# Substitutions in a nanobody against a Bacillaceae cupin

The target, a cupin domain-containing protein from Bacillaceae: MKLFRFAQEEGTLITQYDSHFKMTKLLANTGDVHMSCMYVNSGDCIGTHETTVPQLFLVVQGEGIVRGSDKQEMRVKAGEAAFWKAGEYHAARSETGMMAIVIEGLDIKPDQFMKEFLPTPTPETSLY

The starting binder, a nanobody: QVQLQESGGGLVQPGGSLRLSCAASGRSLSRYFTSWFRQAPGKEREFVAVASRSGRSTFYADSVQGRFTVSRDDAKNTVYLQMNSLKPEDTAVYYCAIKDFGPKDPGKDYWGQGTQVTVSA

Here is the predicted structure of the unmutated complex.
């Protein structure tokens, strides 16, 4: 599992056409993709399972916990993303709720545009 | 609902070849990403290969790159895994999977029952 930032701190100011906004690029030249919006409400989860197609999990609102095949739990918040390659186990949950845009495809290269970061591991959590 | 049936497994000598089939019922495979996974005894299930919905892009695990090839026959609604230059470490149960994402589909993964491949000297 790799983690990426796409928050406005990583963005480029766009002034073309008398504009004023910041843009972070996410993807280009991906071929076939699936896109969905996932609502992981307070106490909801994405149960542990294999990643069948490479998956980019872009947190747009709120925060949560993501986990890969190493079972290390990492915090993600709005403006942060998790990427799982095909074959990795993945899981997610949220205590307070999050909404994520999920993109699945073979040619997803999140490191092309987004800065990878090393997460601060979460404290040991109780399993239910 | 989609059902997947793998076939074509068996016993083969090292250096040999097998072709696995994954036949789908109820849905056209051309609408889905199709993945192959394998599980050796006492190991976690591992990724082997994936093909895009268009069939134009494929991706392989490093351990099988150059030896295994995914193909599809849309008329038979079947995806294939051609396995060449087989090694004892390729011994596993092989599974096909699809990610369901059609307009009327529930948006979940479907797995076949698996087919055994044994490569023994």
């Amino acid at each position: 599992m790799k983690l990426f930032r796409f928050a406005q701190e990583e963005g480029t100011l766009i002034t073309q056409y008398d504009s004023h906004f910041k843009m972070t690029k996410l993807l280009a030249n991906t071929g076939d993709v699936h896109m969905s919006c996932m609502y992981v409400n307070s106490g909801d989860c994405i149960g542990t399972h294999e990643t069948t197609v490479p998956q980019l999990f872009l947190v747009v609102q709120g925060e949560g916990i993501v986990r890969g095949s190493d079972k290390q739990e990492m915090r993600v918040k709005a403006g942060e993303a998790a990427f799982w390659k095909a074959g990795e186990y993945h899981a997610a949950r949220s205590e307070t709720g999050m909404m994520a845009i999920v993109i699945e495809g073979l040619d997803i290269k999140p490191d092309q545009f987004m800065k990878e970061f090393l997460p601060t591991p979460t404290p040991e959590t109780s399993l239910y | 609902q989609v059902q997947l049936q793998e076939s074509g497994g068996g016993l083969v000598q090292p250096g040999g070849s097998l072709r696995l089939s994954c036949a789908a019922s109820g849905r056209s495979l051309s609408r889905y990403f199709t993945s192959w996974f394998r599980q050796a005894p006492g190991k976690e299930r591992e990724f082997v290969a994936v093909a895009s919905r268009s069939g134009r892009s494929t991706f392989y695990a490093d351990s099988v790159q150059g030896r295994f090839t995914v193909s599809r026959d849309d008329a038979k609604n079947t995806v294939y895994l051609q396995m060449n230059s087989l090694k004892p470490e390729d011994t596993a149960v092989y599974y096909c999977a699809i990610k369901d994402f059609g307009p009327k589909d529930p948006g979940k993964d479907y797995w076949g029952q698996g087919t055994q491949v044994t490569v023994s000297a």

The site combines strands and loops of the target. The binder's F33, in CDR1, sits in the middle, among target D32, H34, V53, G105 and L106. CDR2 lies against target D32 and L106, while CDR3 reaches target E104, T52 and the stretch from H34 to S36. Framework residues F37, R45, F47 and W111 cover a patch formed by target E50, T52, A86 and G87.

All structures and binding outcomes here are computed rather than measured. Each step changes the best binder so far, called the reference. Residues are numbered sequentially along each chain, not by an antibody scheme.

1. K99T is predicted to be unfavorable for binding. The CDR3 lysine lies against target V53 and forms a salt bridge with target E104. Threonine is uncharged and may be too short to reach that glutamate, although the variant cannot be placed reliably enough to check. The starting design remains the reference.

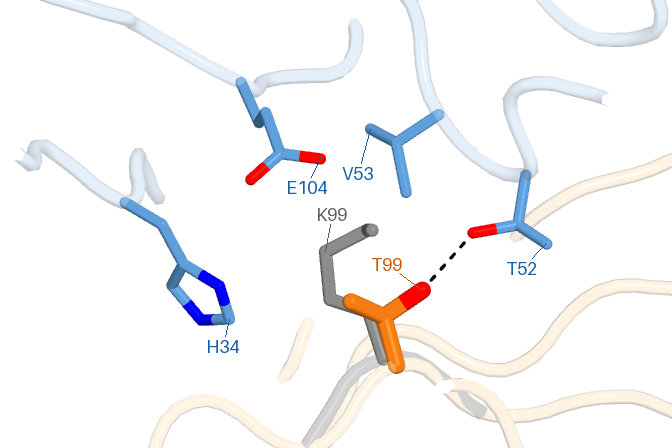
K99T beside target T52, V53 and E104, with the old side chain in gray, the new one in orange and target residues in blue. In every panel, a dashed line is a polar contact in that particular model; the text goes by what most predictions agree on, which may be fewer bonds.

2. Following S57Q/T58I, predicted affinity increases. In CDR2, S57 only grazes target L106 and D107, whereas the longer glutamine settles against L106. Position 58 has only marginal contact with that leucine before and after. The added reach at 57 is the likelier explanation, but the two substitutions are not tested separately. Both enter the reference.

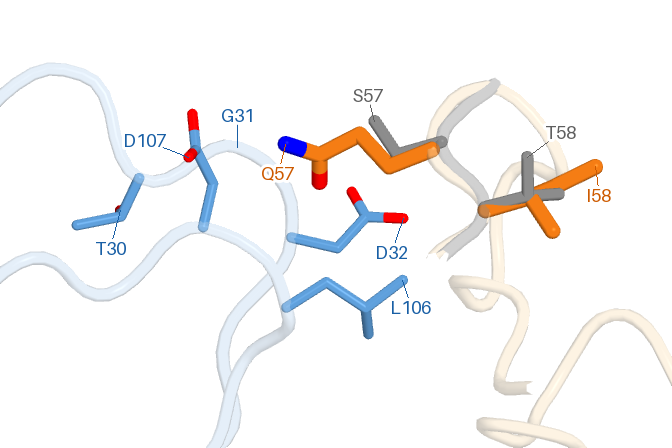
S57Q/T58I with target T30, D32, L106 and D107.

3. Carrying F33R/R53H, the binder is expected to attach far less firmly. F33 fills the center of the site, while binder R53 hydrogen bonds with target D32 and the backbone of V33, and rests on H34. No dependable structure emerges for the variant. Placing a charge between target V53 and L106 is plausibly costly, though the histidine may contribute. Neither is kept.

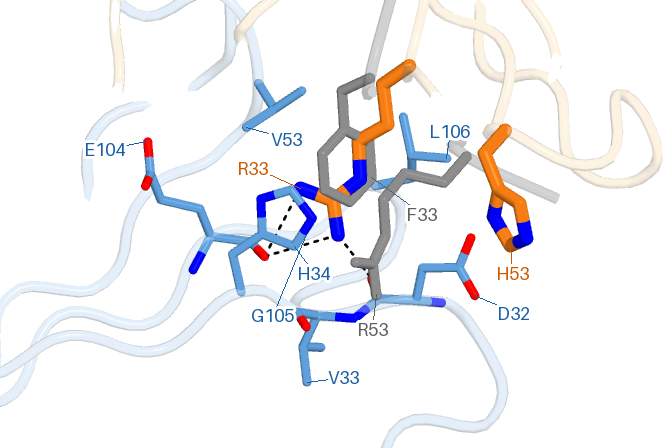
F33R/R53H among target D32, V33, H34, V53 and L106.

4. Once R53P/K99N is in the sequence, computed affinity is higher. Proline gives up the arginine's hydrogen bonds and instead rests against target D32, to which binder S52 gains a hydrogen bond. Asparagine stays against target V53 and replaces the salt bridge to E104 with a hydrogen bond, suggesting that a neutral donor is enough there. The gain comes even though binder S52 leaves target L106 and binder D109 loses its hold on target T52. The pair is carried forward and shares the credit.

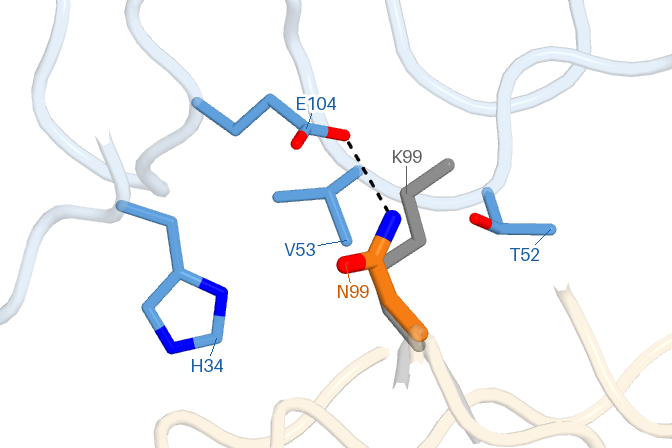
K99N with target H34, T52, V53 and E104.

5. F33Y/Q57K/N99K is modelled as unfavorable for binding. Tyrosine keeps most of the phenylalanine's packing and hydrogen bonds to the backbone of target D32, while the lysines form salt bridges with target D107 and E104. However, Q57's own bond to the D32 backbone, present in the reference, is lost, and binder F101 moves off target M35 and S36. The new polar contacts may not repay the cost of shedding water. The reference stands.

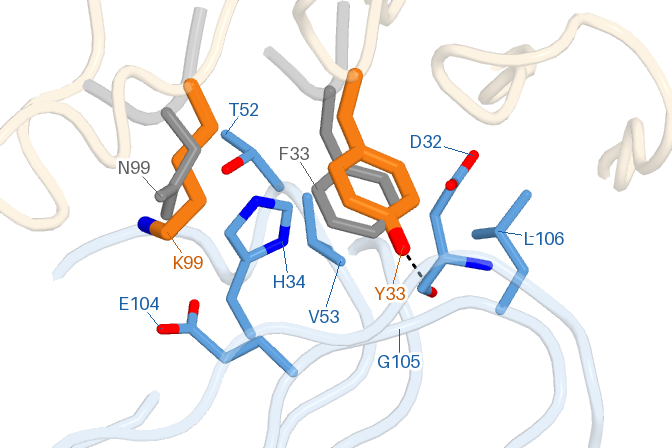
F33Y and N99K with target D32, H34, V53, E104 and L106.

6. Relative to the reference, predicted affinity decreases with A51Y/F59Y. Both CDR2 positions start at the fringe of target L106. Y59 stays there, and Y51 finds no lasting partner on the target. The contacts do not explain the loss, though a large ring in place of alanine could crowd the nanobody's own structure. Both are dropped.

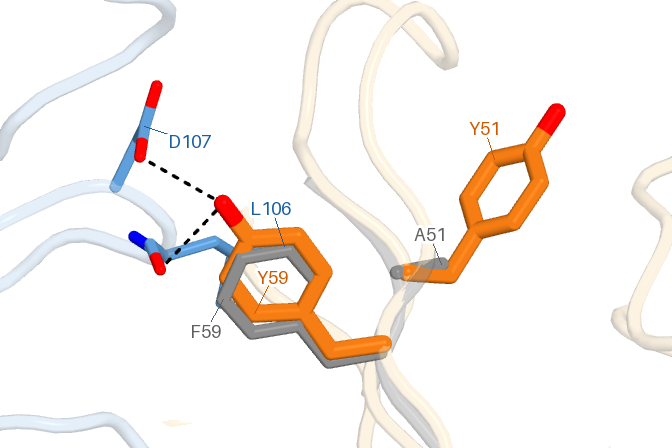
A51Y/F59Y near target L106 and D107.

7. With D109T, the binder is predicted to attach more firmly. The CDR3 aspartate only brushes target H49 and T52, and threonine likewise does little directly. Nearby, however, binder N99 gains a hydrogen bond to target T52. Threonine may help the loop settle, and removing a negative charge may suit this acidic site. D109T joins the reference.

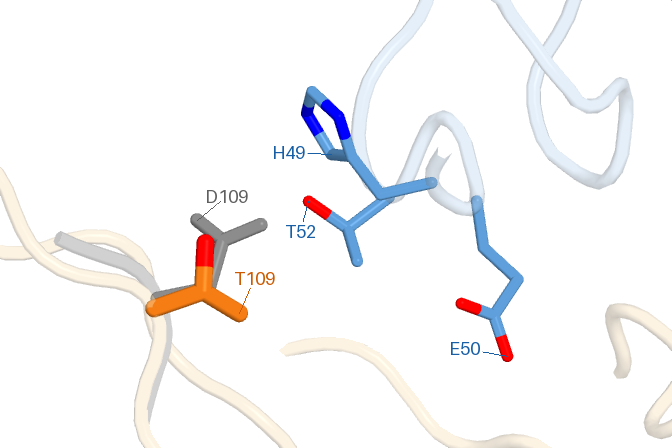
D109T beside target H49, E50 and T52.

8. With S30N/R31D in place, expected affinity is lower. In CDR1, position 30 makes no persistent target contact either way, while position 31 goes from skimming target H34 to bonding with it through the binder's backbone. That does not account for the decline. One possibility is that reversing a positive charge is unwelcome near an acidic surface. The reference is unchanged.

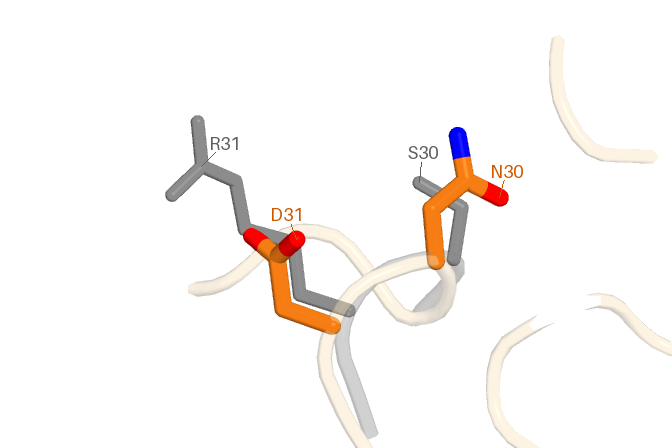
S30N/R31D on the binder, with no target residue close enough to draw.

9. S52D/F101L is predicted to be strongly unfavorable. Binder S52 hydrogen bonds to target D32, and aspartate replaces that bond with a like charge at close range. Binder S54 also loses a hydrogen bond to D32, and F33 slips off target D32 and V33. In CDR3, leucine keeps target H34 but no longer reaches M35 or S36. Repulsion looks like the main problem, though it is not isolated, and the pair is discarded.

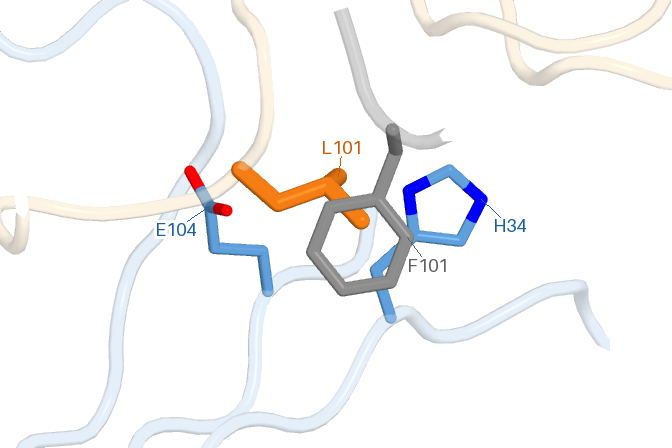
F101L near target H34 and E104, with the old binder laid onto the new pose.

10. Following F33V/F59W, modelled affinity decreases sharply. Valine is probably too small to span the surface that F33 covers, from target D32 across to V53 and L106. Tryptophan adds bulk where F59 merely grazes target L106. The variant has no trustworthy placement, so this reading rests on the old contacts alone. Neither substitution is retained.

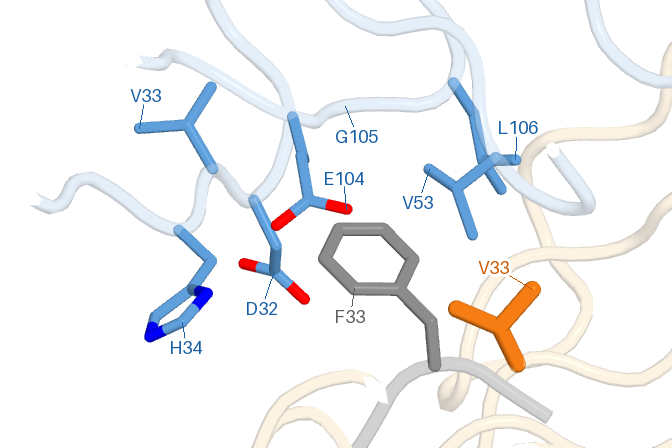
F33V among target D32, H34, V53, G105 and L106.

11. Carrying S35G/P53V/F101S, the binder is expected to hold the target far less firmly. Glycine removes the hydroxyl with which S35 bonds to the backbone of target T52. Valine replaces the rigid proline beside target D32, and serine removes the ring lying along target H34, M35 and S36. With all three CDRs altered and the resulting complex uncertain, the loss cannot be assigned to one change. The reference stays.

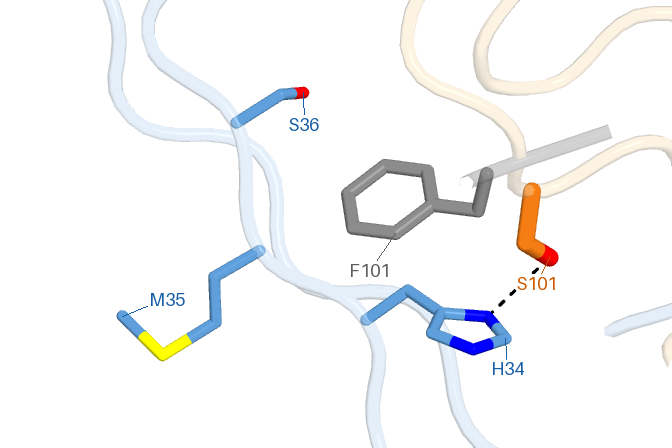
F101S beside target H34, M35 and S36.

12. Once S52R/S54T/T109Q is introduced, predicted affinity is much lower. Arginine gives up the serine's bond to target D32, instead lying on L106 and pairing with D107. T54 preserves its position's hydrogen bonds to D32, and Q109 reaches the backbone of target E50, but binder Q57 loses its bond to the D32 backbone. The new contacts apparently cannot make up for a disturbed network around target D32. None of the three is kept.

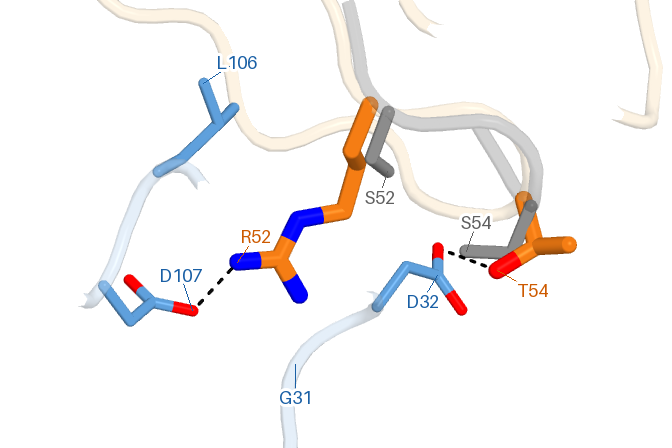
S52R and S54T with target G31, D32, L106 and D107.

13. F59L/P103T/D105G is computed to be favorable for binding. Where F59 only skims target L106, leucine finds a nonpolar partner in target P54. In CDR3, position 103 goes from no stable contact to a light touch on target H34, and position 105 stays out of contact while shedding a negative charge. Binder F101 leaves target H34, M35 and S36, so that packing appears dispensable here. The leucine, the altered loop and the charge could each contribute, and all three substitutions enter the reference.

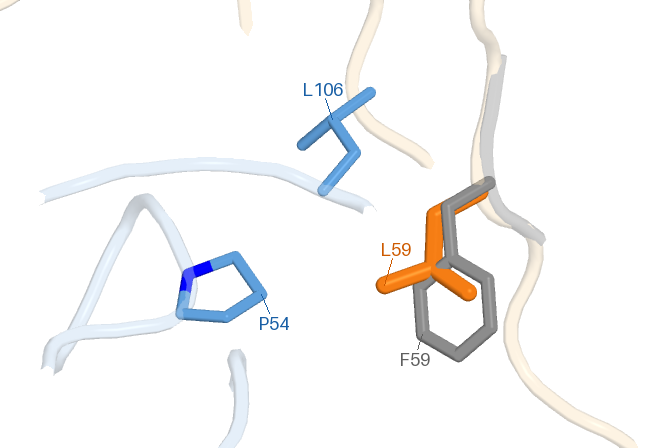
F59L with target P54 and L106.

14. Predicted affinity is roughly maintained following K108Q. Neither lysine nor glutamine at this CDR3 position engages the target consistently, which fits the lack of a clear effect. It also suggests that the binder's net charge alone is a poor guide. The reference keeps K108.

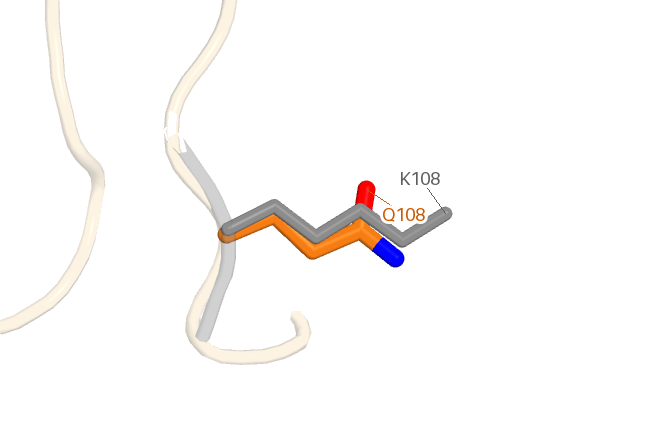
K108Q on the binder, with no target residue near enough to show.

15. With Q57K/I58A, the binder is modelled to attach less firmly. In the reference, Q57 hydrogen bonds to the backbone of target T30 and D32 and leans on L106. Lysine trades all of this for a salt bridge with target D107, and binder S52 loses its bond to D32. Position 58 remains peripheral. The amide seems to suit this loop better than a charge does, although the alanine may also matter. Both are set aside.

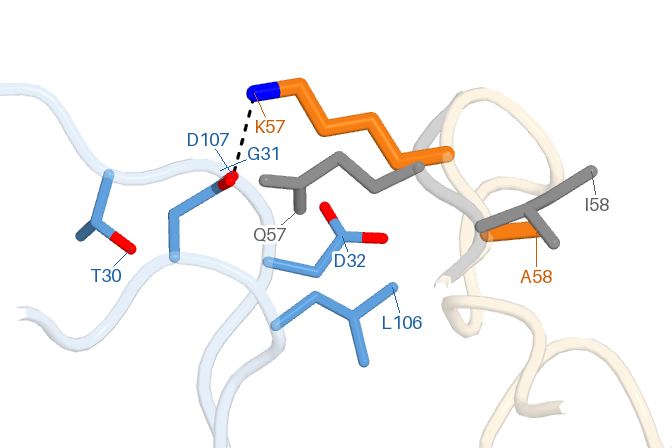
Q57K/I58A with target T30, D32, L106 and D107.

16. Once Q57K/N99K is in the sequence, expected affinity is far lower. K57 lies against target L106 and D107 without the glutamine's bonds to the target backbone. K99 exchanges hydrogen bonds with target T52 and E104 for contact with V53 and a salt bridge to E104. Meanwhile, binder F33 loses target V33, H34 and E104, so the long lysines may unseat the central ring despite their complementary charge. The reference holds.

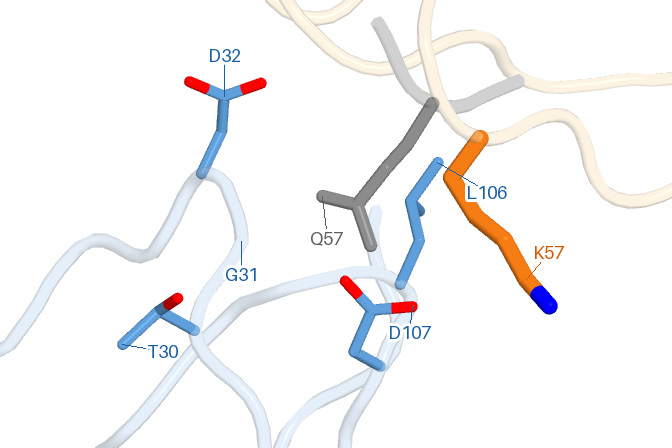
Q57K beside target T30, G31, D32, L106 and D107.

17. F33L/S35E is predicted to be highly unfavorable. Of the broad surface under F33, leucine retains only target V53. Glutamate touches target T52 but cannot donate the serine's hydrogen bond to its backbone, and framework F37 comes away from target E50, T52 and G87. A smaller central residue and a longer, acidic one near target E50 plausibly loosen both parts of the interface. Neither is carried forward.

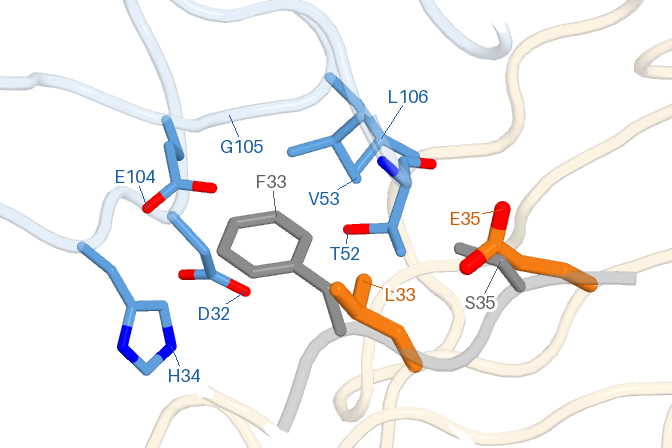
F33L/S35E with target D32, H34, T52, V53 and L106.

18. Following G107P, computed affinity decreases. This CDR3 position has no lasting target contact as either residue, so the effect is probably indirect, with proline restricting a backbone that glycine leaves flexible. Binder F101 returns to target H34, M35 and S36, while F33 loses target E104. The reference keeps its glycine.

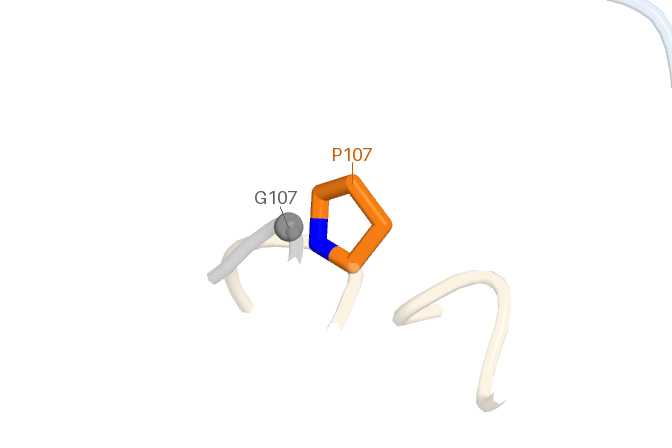
G107P on the binder, with no target residue within drawing range.

The best design is the reference established in step 13, which carries R53P/S57Q/T58I/F59L/K99N/P103T/D105G/D109T. It is predicted to bind far better than the starting nanobody, and its interface is modelled with confidence.

Its sequence: QVQLQESGGGLVQPGGSLRLSCAASGRSLSRYFTSWFRQAPGKEREFVAVASPSGRQILYADSVQGRFTVSRDDAKNTVYLQMNSLKPEDTAVYYCAINDFGTKGPGKTYWGQGTQVTVSA

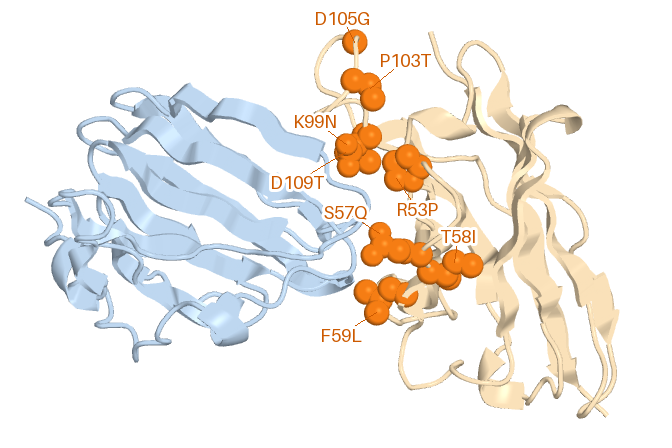
The whole final complex, with the target in pale blue, the binder in pale orange and the side chains that differ from the start as orange spheres.

At the center of this site, the predictions favor phenylalanine at binder position 33, spanning target D32 to H34, V53 and E104 to L106. Every variant that replaces it fares worse, though always in company with other substitutions. Around target D32, they favor small hydroxyl side chains at binder positions 52 and 54, proline between them, and glutamine at 57 to bond with the target backbone. Another amide, binder N99, links target T52 and E104, and does so once threonine replaces aspartate at 109.

Around this core, the favored design uses nonpolar V50 and L59 against target L106 and P54, and a small hydrogen bond donor, S35, against the backbone of target T52. Its framework aromatics F37, F47 and W111 and the salt bridge from R45 to target E50 complete the interface, although no step varies them.

The predictions argue against a small or charged residue at binder position 33, either charge at 52, threonine at 99 and proline at 107. They also caution against answering each acidic target residue with lysine or arginine, since the variants that add salt bridges to target D107 or E104 all lose ground. On this surface, predicted binding is best with neutral hydrogen bonding side chains arranged around a well-seated aromatic ring.